Side-chain swaps in an antibody Fv modeled against acylphosphatase

The target was an acylphosphatase from Psychrosphaera, or possibly one domain of it.

Target sequence: MKTYKYIVTGKVQGVWFRKNTKQIATQLGMTGYANNLVTGQVKVMATGTDEQHKELKAFLHVGSENAEVQTVDTEEMPQTSFEDFTTG

Starting Fv: VH: EVKLVESGGGLVQPGGSRKLSCAASGFGSNGRNWAWVRQAPGKGPEWVAFIKVGGGNTYYADTVTGRFTISRENAKNTLYLEMSSLRSEDTAMYYCARPFGVFGRIIFFFYWGQGTSVTVSS VL: DVVMTQTPLSLPVSLGDQASISCRSSQSLLKPNSGKFLHWYLQKPGQSPKLLIYKGSILDSGVPDRFSGSGSGTDFTLKISRVEAEDLGVYFCSQPFNKSSTFGGGTKLEIK

Predicted complex (target, then binder):
């Protein structure tokens, strides 16, 4: 189990991006959160297996139907336990 | 580990019918979109059919519309392709696949099964 | 309909060579089309295709950084900086067609 921080840049707020991220992360069995940043980016913290992260990263690069993702900056973080996957 | 295993292929006569199955194992099999992609010998892959989570939205390549039906049985983690009015041009290796992306914009096939061969010949 | 043309059809190499594979679309399905809709797959002998590069230049997890993808419009290129034995096989490009995907016919990367 590893924890990664993903900073998603692009047209990613106001387009259901966080809701879709929560949906896919929950279906994968991951825990963490997806939060809007004041910069217009979305910060995603997620804990899961390498295979789960592989799929989540691919989703973050695609985004929701109306999102336009430019970059996904990925950083490994100290392993962190979350109870579920939330949005804020 | 995600695994996709196709079955139900074989030799069939022109005009015949066949039903393919794809069994999924590993996490996240339910609640995902699914696709069938085929590959004729010596050629590139060709998308055949797509089914969204929930099973209500299905899409087909023009080459198979009206002859093929994609369906899913979520309780069994199984995808189906019913093929009818088969032609020699349908001869191919048939793969089930997990499409990733938004239908109509960014679609790529993230996981592929090993394939099942269908040969349409008299 | 849209045709994806790959060149060369066969690319013989020695291990350690650079390799460059081209993919050309007969026309853009999405105007203006960017490389963000082009994807690359590798099919090793006896195996199914596997995703290698998506959205033109993003490597799938676990793909070595000796692979790169570039291009825009109708012309796209996959490059391998130093070919290794595990890179041998048939490479396919793909982009959207009628809200789905159209694949190229493939380029076989093989040993001289």
């Amino acid at each position: 189990m590893k924890t990664y921080k993903y900073i998603v840049t692009g047209k990613v707020q106001g387009v259901w991006f966080r809701k879709n991220t929560k949906q896919i992360a929950t279906q994968l069995g991951m825990t963490g959160y997806a939060n809007n940043l004041v910069t217009g980016q979305v910060k995603v913290m997620a804990t899961g297996t390498d295979e789960q992260h592989k799929e989540l990263k691919a989703f973050l690069h695609v985004g929701s139907e109306n999102a336009e993702v430019q970059t996904v900056d990925t950083e490994e973080m100290p392993q962190t336990s979350f109870e579920d996957f939330t949005t804020g | 580990e995600v695994k996709l295993v196709e079955s139900g292929g074989g030799l069939v006569q022109p005009g015949g019918s066949r039903k393919l199955s794809c069994a999924a194992s590993g996490f996240g099999s339910n609640g995902r979109n699914w696709a069938w992609v085929r590959q004729a010998p010596g050629k590139g892959p060709e998308w055949v059919a797509f089914i969204k989570v929930g099973g209500g939205n299905t899409y087909y390549a023009d080459t198979v519309t009206g002859r093929f039906t994609i369906s899913r049985e979520n309780a069994k983690n199984t995808l189906y392709l019913e093929m009818s009015s088969l032609r020699s041009e349908d001869t191919a290796m048939y793969y089930c696949a997990r499409p990733f992306g938004v239908f109509g914009r960014i679609i790529f096939f993230f996981y592929w099964g090993q394939g099942t061969s269908v040969t349409v010949s008299s | 309909d849209v045709v994806m043309t790959q060149t060369p059809l066969s690319l013989p190499v020695s291990l350690g060579d650079q390799a460059s594979i081209s993919c050309r679309s007969s026309q853009s399905l999405l105007k203006p089309n960017s490389g963000k809709f082009l994807h690359w797959y590798l099919q090793k002998p006896g195996q199914s295709p596997k995703l290698l590069i998506y959205k033109g230049s993003i490597l799938d997890s676990g793909v070595p950084d000796r692979f790169s993808g570039s291009g825009s419009g109708t012309d796209f290129t996959l490059k391998i900086s130093r070919v290794e034995a595990e890179d041998l096989g048939v490479y396919f490009c793909s982009q959207p067609f009628n809200k789905s995907s159209t694949f190229g016919g493939g380029t076989k990367l093989e040993i001289k």

The site centered on a target helix running from E51 to V62, with the following loop and strand and neighboring L28. Charged residues (E51, K54, E55) lined the helix's first half, and a less polar patch (A58, F59, H61, V62) its second. The starting Fv met this surface mainly through CDR-H3 and the region around CDR-L2.

All structures and binding effects here were computed, and none was tested experimentally. Each step made one swap in the template, the best design up to that point. Binder residues carry VH or VL, unprefixed residues belong to the target, and numbering is sequential along each chain.

1. VL S34G removed a small polar side chain from CDR-L1, where the serine had no steady target contact. Predicted affinity was essentially unchanged, and the template stayed. Glycine made no steady contact either. Elsewhere, VH F27 lost L28 and VH V102 lost E65, suggesting that neither of those contacts mattered much.

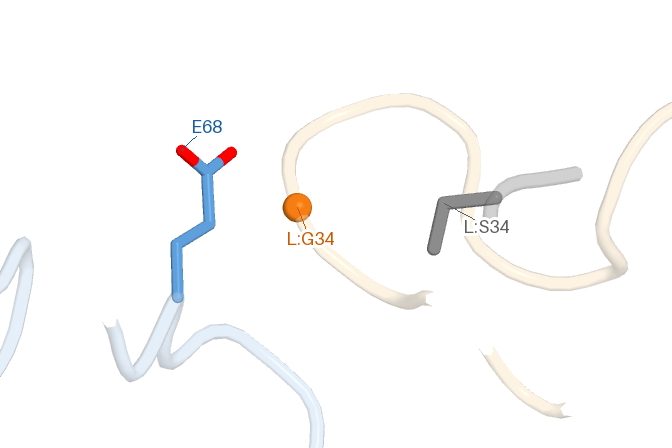
VL S34G near E68, with the old side chain gray, the new one orange and target residues blue, as in all the close-ups. Here and below, any dashes link polar atoms that lie close in one sampled model; the text goes by what most predictions agree on, which may be fewer bonds.

2. VL D60N neutralized a CDR-L2 aspartate that formed a salt bridge with K54. The variant scored level with the template and was not carried forward. The asparagine found no steady partner, and VH F27 again left L28. The bridge was probably worth little, as is common when water competes for both charges.

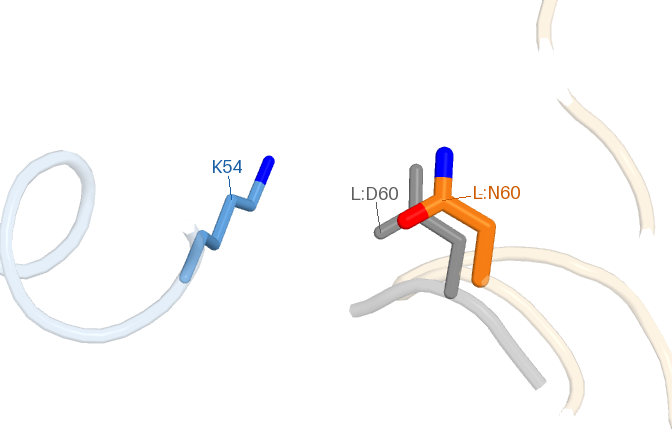
VL D60N beside target K54.

3. VH F110Y added a hydroxyl to a CDR-H3 ring lying against K54, E55 and A58. The predicted effect was neutral, so phenylalanine remained. Tyrosine held K54 and A58 but not E55, while VH F108 lost A58. Either ring apparently served here, with room for a hydroxyl that brought no advantage.

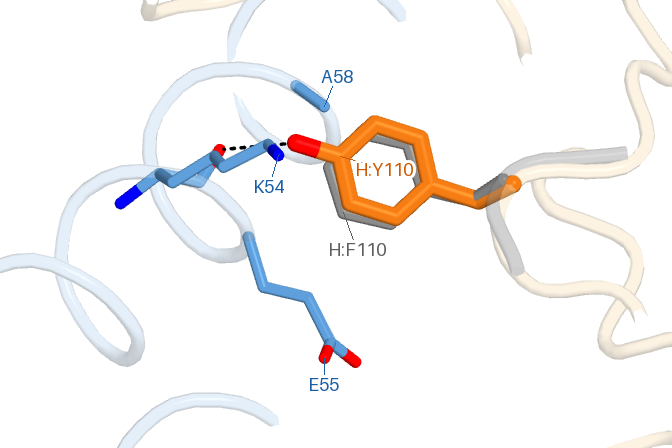
VH F110Y with target K54, E55 and A58.

4. VH Y111H replaced the CDR-H3 tyrosine that hydrogen-bonded to E51. This variant was predicted to bind more weakly and was set aside. Histidine rested against E55, without the bond to E51. The smaller ring may have lacked the reach and surface that let tyrosine fit this end of the helix.

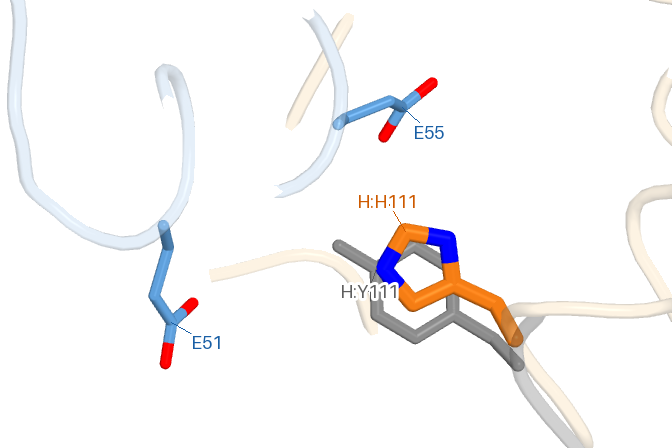
VH Y111H with target E51 and E55.

5. VL I58K put a lysine in CDR-L2 where isoleucine had lain against H61. Predicted affinity was much lower, and the swap was dropped. The complex could not be modeled with confidence, leaving no reliable contacts to read. A flexible, charged chain was plausibly a poor substitute for a compact, branched hydrocarbon beside the histidine ring.

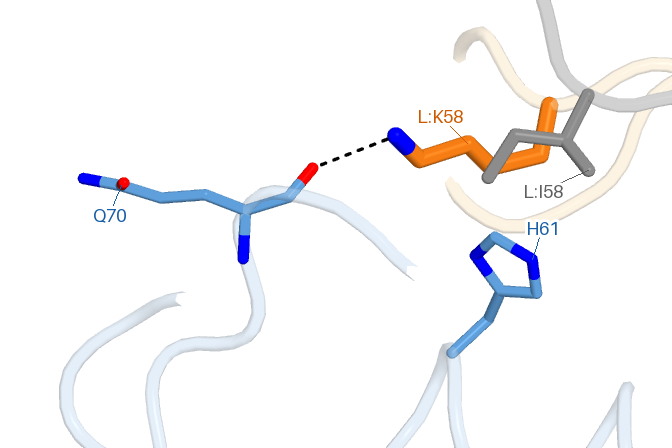
VL I58K with target H61 and Q70.

6. VH Y111K exchanged the tyrosine bonded to E51 for a positively charged side chain. It was inferior by the score, and tyrosine stayed. No dependable binding orientation emerged. Although lysine could in principle pair with E51 or E55, charge alone evidently did not make up for the tyrosine's shape.

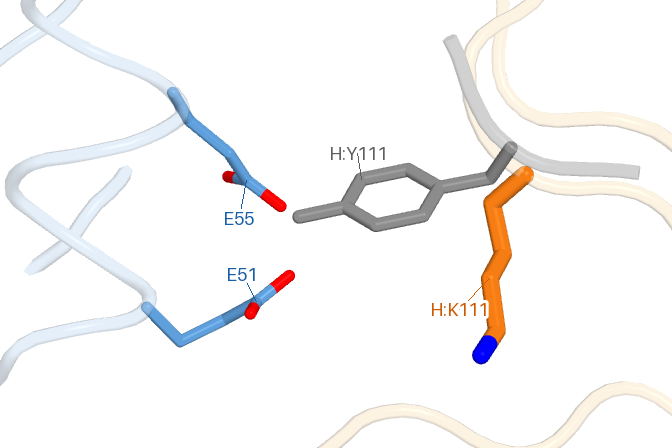
VH Y111K near target E51 and E55.

7. VH F108Y added a hydroxyl to the CDR-H3 phenylalanine covering A58 and V62. The predicted effect was strongly negative, leaving the template as it was. The model gave no trustworthy placement on the target. Unlike VH F110, this ring faced only nonpolar side chains, so the hydroxyl may have been crowded or buried without a partner.

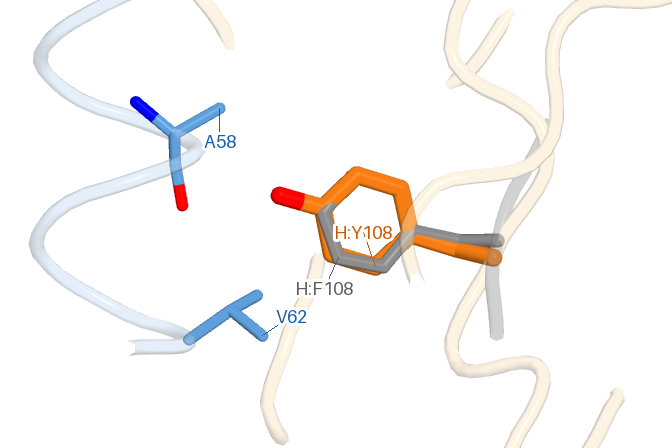
VH F108Y, overlaid on the template's pose, with target A58 and V62.

8. VH G101L introduced a bulky side chain at a CDR-H3 glycine that only grazed V62. The swap was computed to be favorable, and the variant became the template. Leucine itself had no steady target contact, but the Fv shifted. VH F103 gained S64, while VH F27 lost L28, VH F100 lost E55 and VH V102 lost E65. These contacts did not readily explain the gain; replacing glycine may have restricted the loop to a more suitable shape.

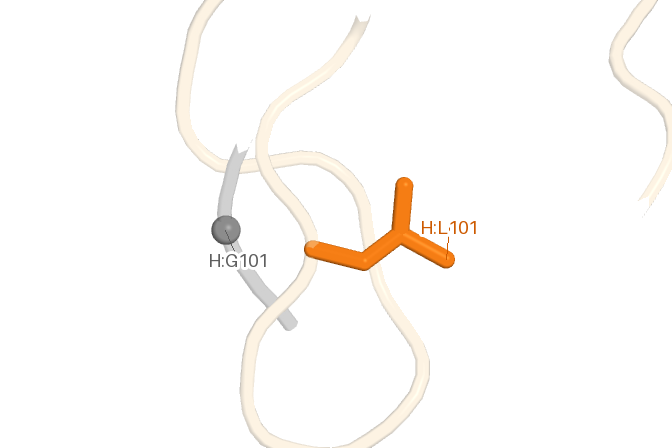
VH G101L, with the earlier binder overlaid on the new pose and no target residue close enough to draw.

9. VL K55S shortened a CDR-L2 lysine that leaned on H61 and hydrogen-bonded to the backbones of H61 and V69. There was no appreciable change in predicted affinity, and the VH G101L template stood. Serine merely brushed V62. The lysine's bonds looked important but seemed dispensable, perhaps because they only repaid the cost of ordering and desolvating a long side chain.

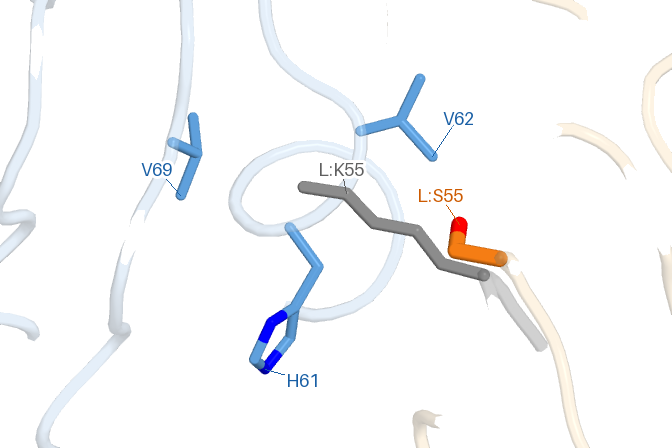
VL K55S with target H61, V62 and V69.

10. VL Y54K changed a framework tyrosine beside CDR-L2 whose ring sat on A58 and H61. The variant was predicted to bind far more weakly and was discarded. Its position on the target was uncertain. Lysine offered no flat face to cover these residues, which probably removed an important support.

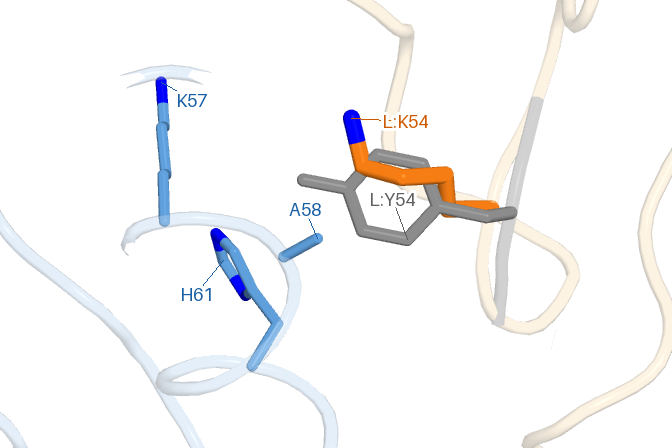
VL Y54K, overlaid on the template's pose, with target K57, A58 and H61.

11. VL Y54N placed a small, neutral amide at the same position over A58 and H61. By the score it was markedly inferior, and the template was kept. The Fv moved, with asparagine touching V62. VH V102 reached I24, VH F103 reached K19 and VH R105 paired with E65, but VH F100 and VH V102 lost V62 and VH F103 lost S64. Since a neutral residue also fared badly, the missing ring was the likelier problem than added charge.

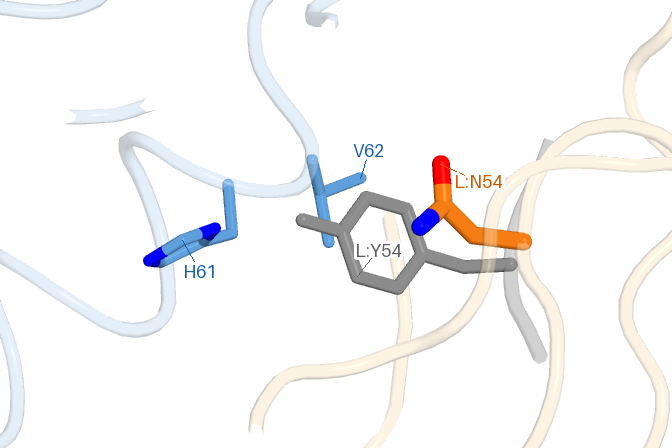
VL Y54N, with the earlier binder overlaid on the new pose, beside target H61 and V62.

12. VL Y54R replaced that tyrosine, and its contacts with A58 and H61, with a long chain ending in a planar cation. This was computed to be highly unfavorable and was not retained. No convincing complex was obtained. Arginine can stack on rings, but here it apparently could not replace an aromatic surface.

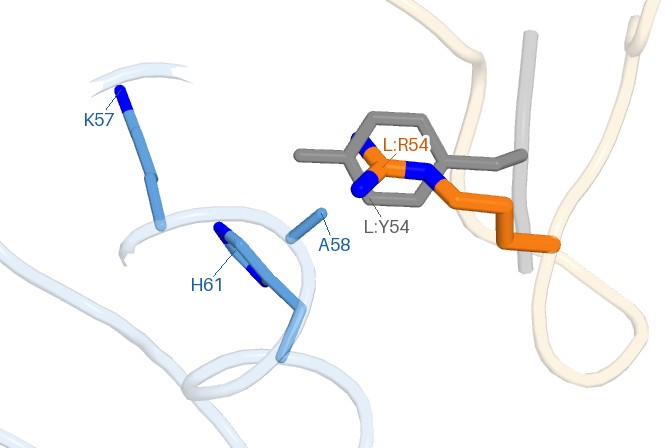
VL Y54R with target K57, A58 and H61.

13. VH R98E reversed the charge at the base of CDR-H3, where the template's arginine formed a salt bridge with E55. Predicted affinity was lower, so arginine remained. The new glutamate sat close to E55, turning an attraction into a likely repulsion. This swap alone could not separate the lost bridge from the clash of charges.

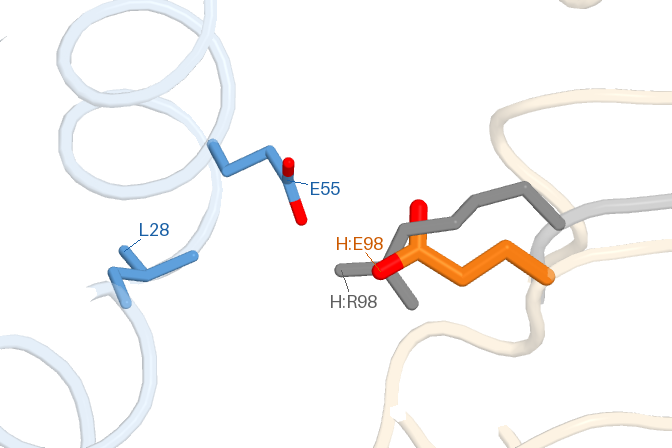
VH R98E with target L28 and E55.

14. VH Y111R revisited a tyrosine that, in the current template, rested against K54. The predicted effect was large and negative, and the swap was rejected. Arginine did form a salt bridge with E51, but it also brought its charge near K54. As with histidine and lysine, losing the tyrosine's fit probably mattered, and here repulsion may have added to the cost.

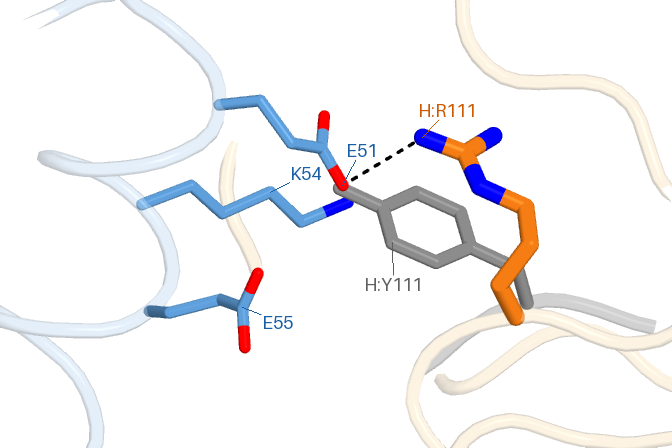
VH Y111R with target E51, K54 and E55.

15. VL I58P substituted proline for the CDR-L2 isoleucine touching H61. Much weaker binding was predicted, and isoleucine was kept. Proline still touched H61, while VH F103 gained N20 and VH V102 lost V62. Those changes hardly explained so large a drop. Proline may have distorted the loop, and like lysine it lacked isoleucine's branched shape.

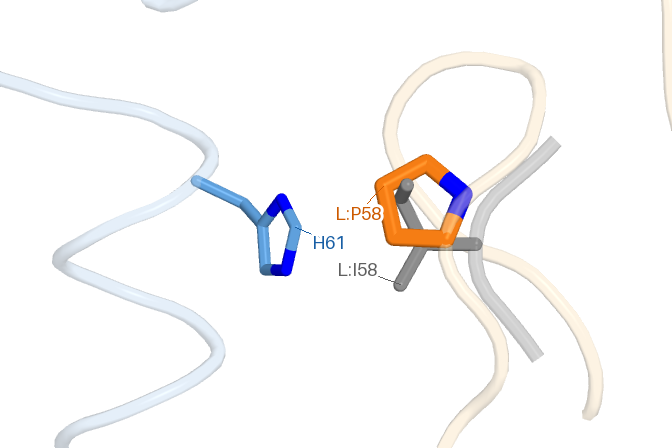
VL I58P beside target H61.

16. VH F27H made a CDR-H1 ring that touched Q52 smaller and more polar. The computed effect was negligible, and the template did not change. Histidine had no steady contact, and the bridge between VH R98 and E55 also disappeared. Both interactions therefore seemed expendable, suggesting that repulsion accounted for much of the penalty in step 13.

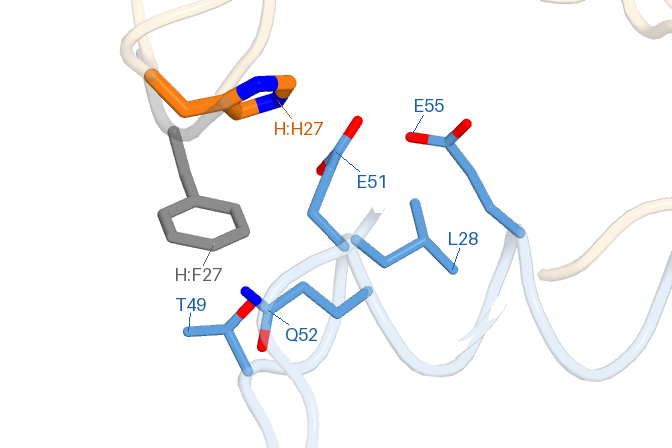
VH F27H with target L28, E51, Q52 and E55.

17. VH F100L exchanged a CDR-H3 ring lying on A58, F59 and V62 for a smaller aliphatic side chain. The variant was predicted to bind more tightly and took over as the template. Leucine kept F59 and V62, and VH F108 picked up A58. Meanwhile VH R32 lost its salt bridge with E55, and VH V102 lost V62. The smaller residue may have let its neighbors settle better while keeping the patch covered by nonpolar groups.

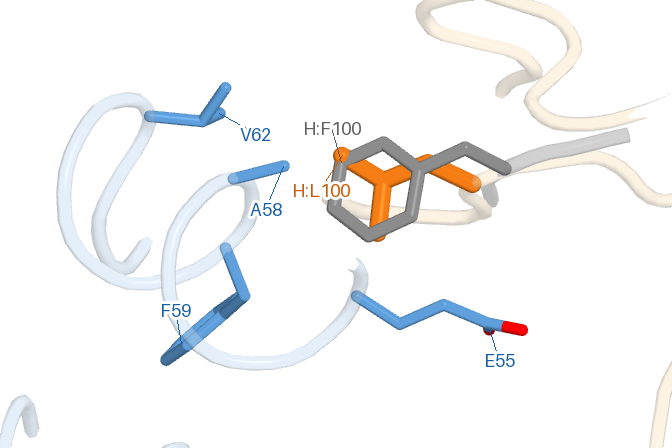
VH F100L with target E55, A58, F59 and V62.

The best design overall carried VH G101L and VH F100L. Its predicted affinity was far higher than that of the starting Fv, although the modeled interface was only moderately confident.

Final Fv: VH: EVKLVESGGGLVQPGGSRKLSCAASGFGSNGRNWAWVRQAPGKGPEWVAFIKVGGGNTYYADTVTGRFTISRENAKNTLYLEMSSLRSEDTAMYYCARPLLVFGRIIFFFYWGQGTSVTVSS VL: DVVMTQTPLSLPVSLGDQASISCRSSQSLLKPNSGKFLHWYLQKPGQSPKLLIYKGSILDSGVPDRFSGSGSGTDFTLKISRVEAEDLGVYFCSQPFNKSSTFGGGTKLEIK

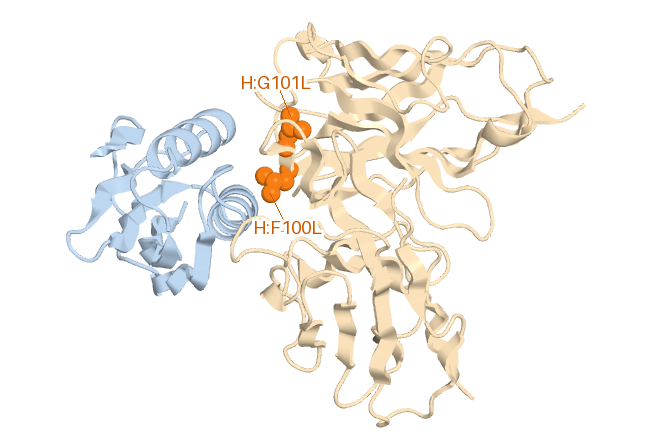
The final complex, with the target pale blue, the binder pale orange and side chains that differ from the start as orange spheres.

The predictions favored, above all, close-fitting cover for A58, F59, H61 and V62. On VL, this meant the aromatic Y54 over A58 and H61, and the branched I58 against H61. On VH, it meant F108 without a hydroxyl, leucine rather than phenylalanine at 100, and leucine rather than glycine at 101, the last probably acting through loop shape. Toward the charged end of the helix, VH 110 accepted phenylalanine or tyrosine, while VH 111 preferred tyrosine to every alternative tried.

Individual polar contacts counted for less: VL K55 and VL D60 could each be replaced at little predicted cost, as could the peripheral VH F27. The models argued against acid at VH 98 facing E55, basic residues at VH 111, lysine or proline at VL 58, and trading the ring of VL Y54 for a polar or charged side chain.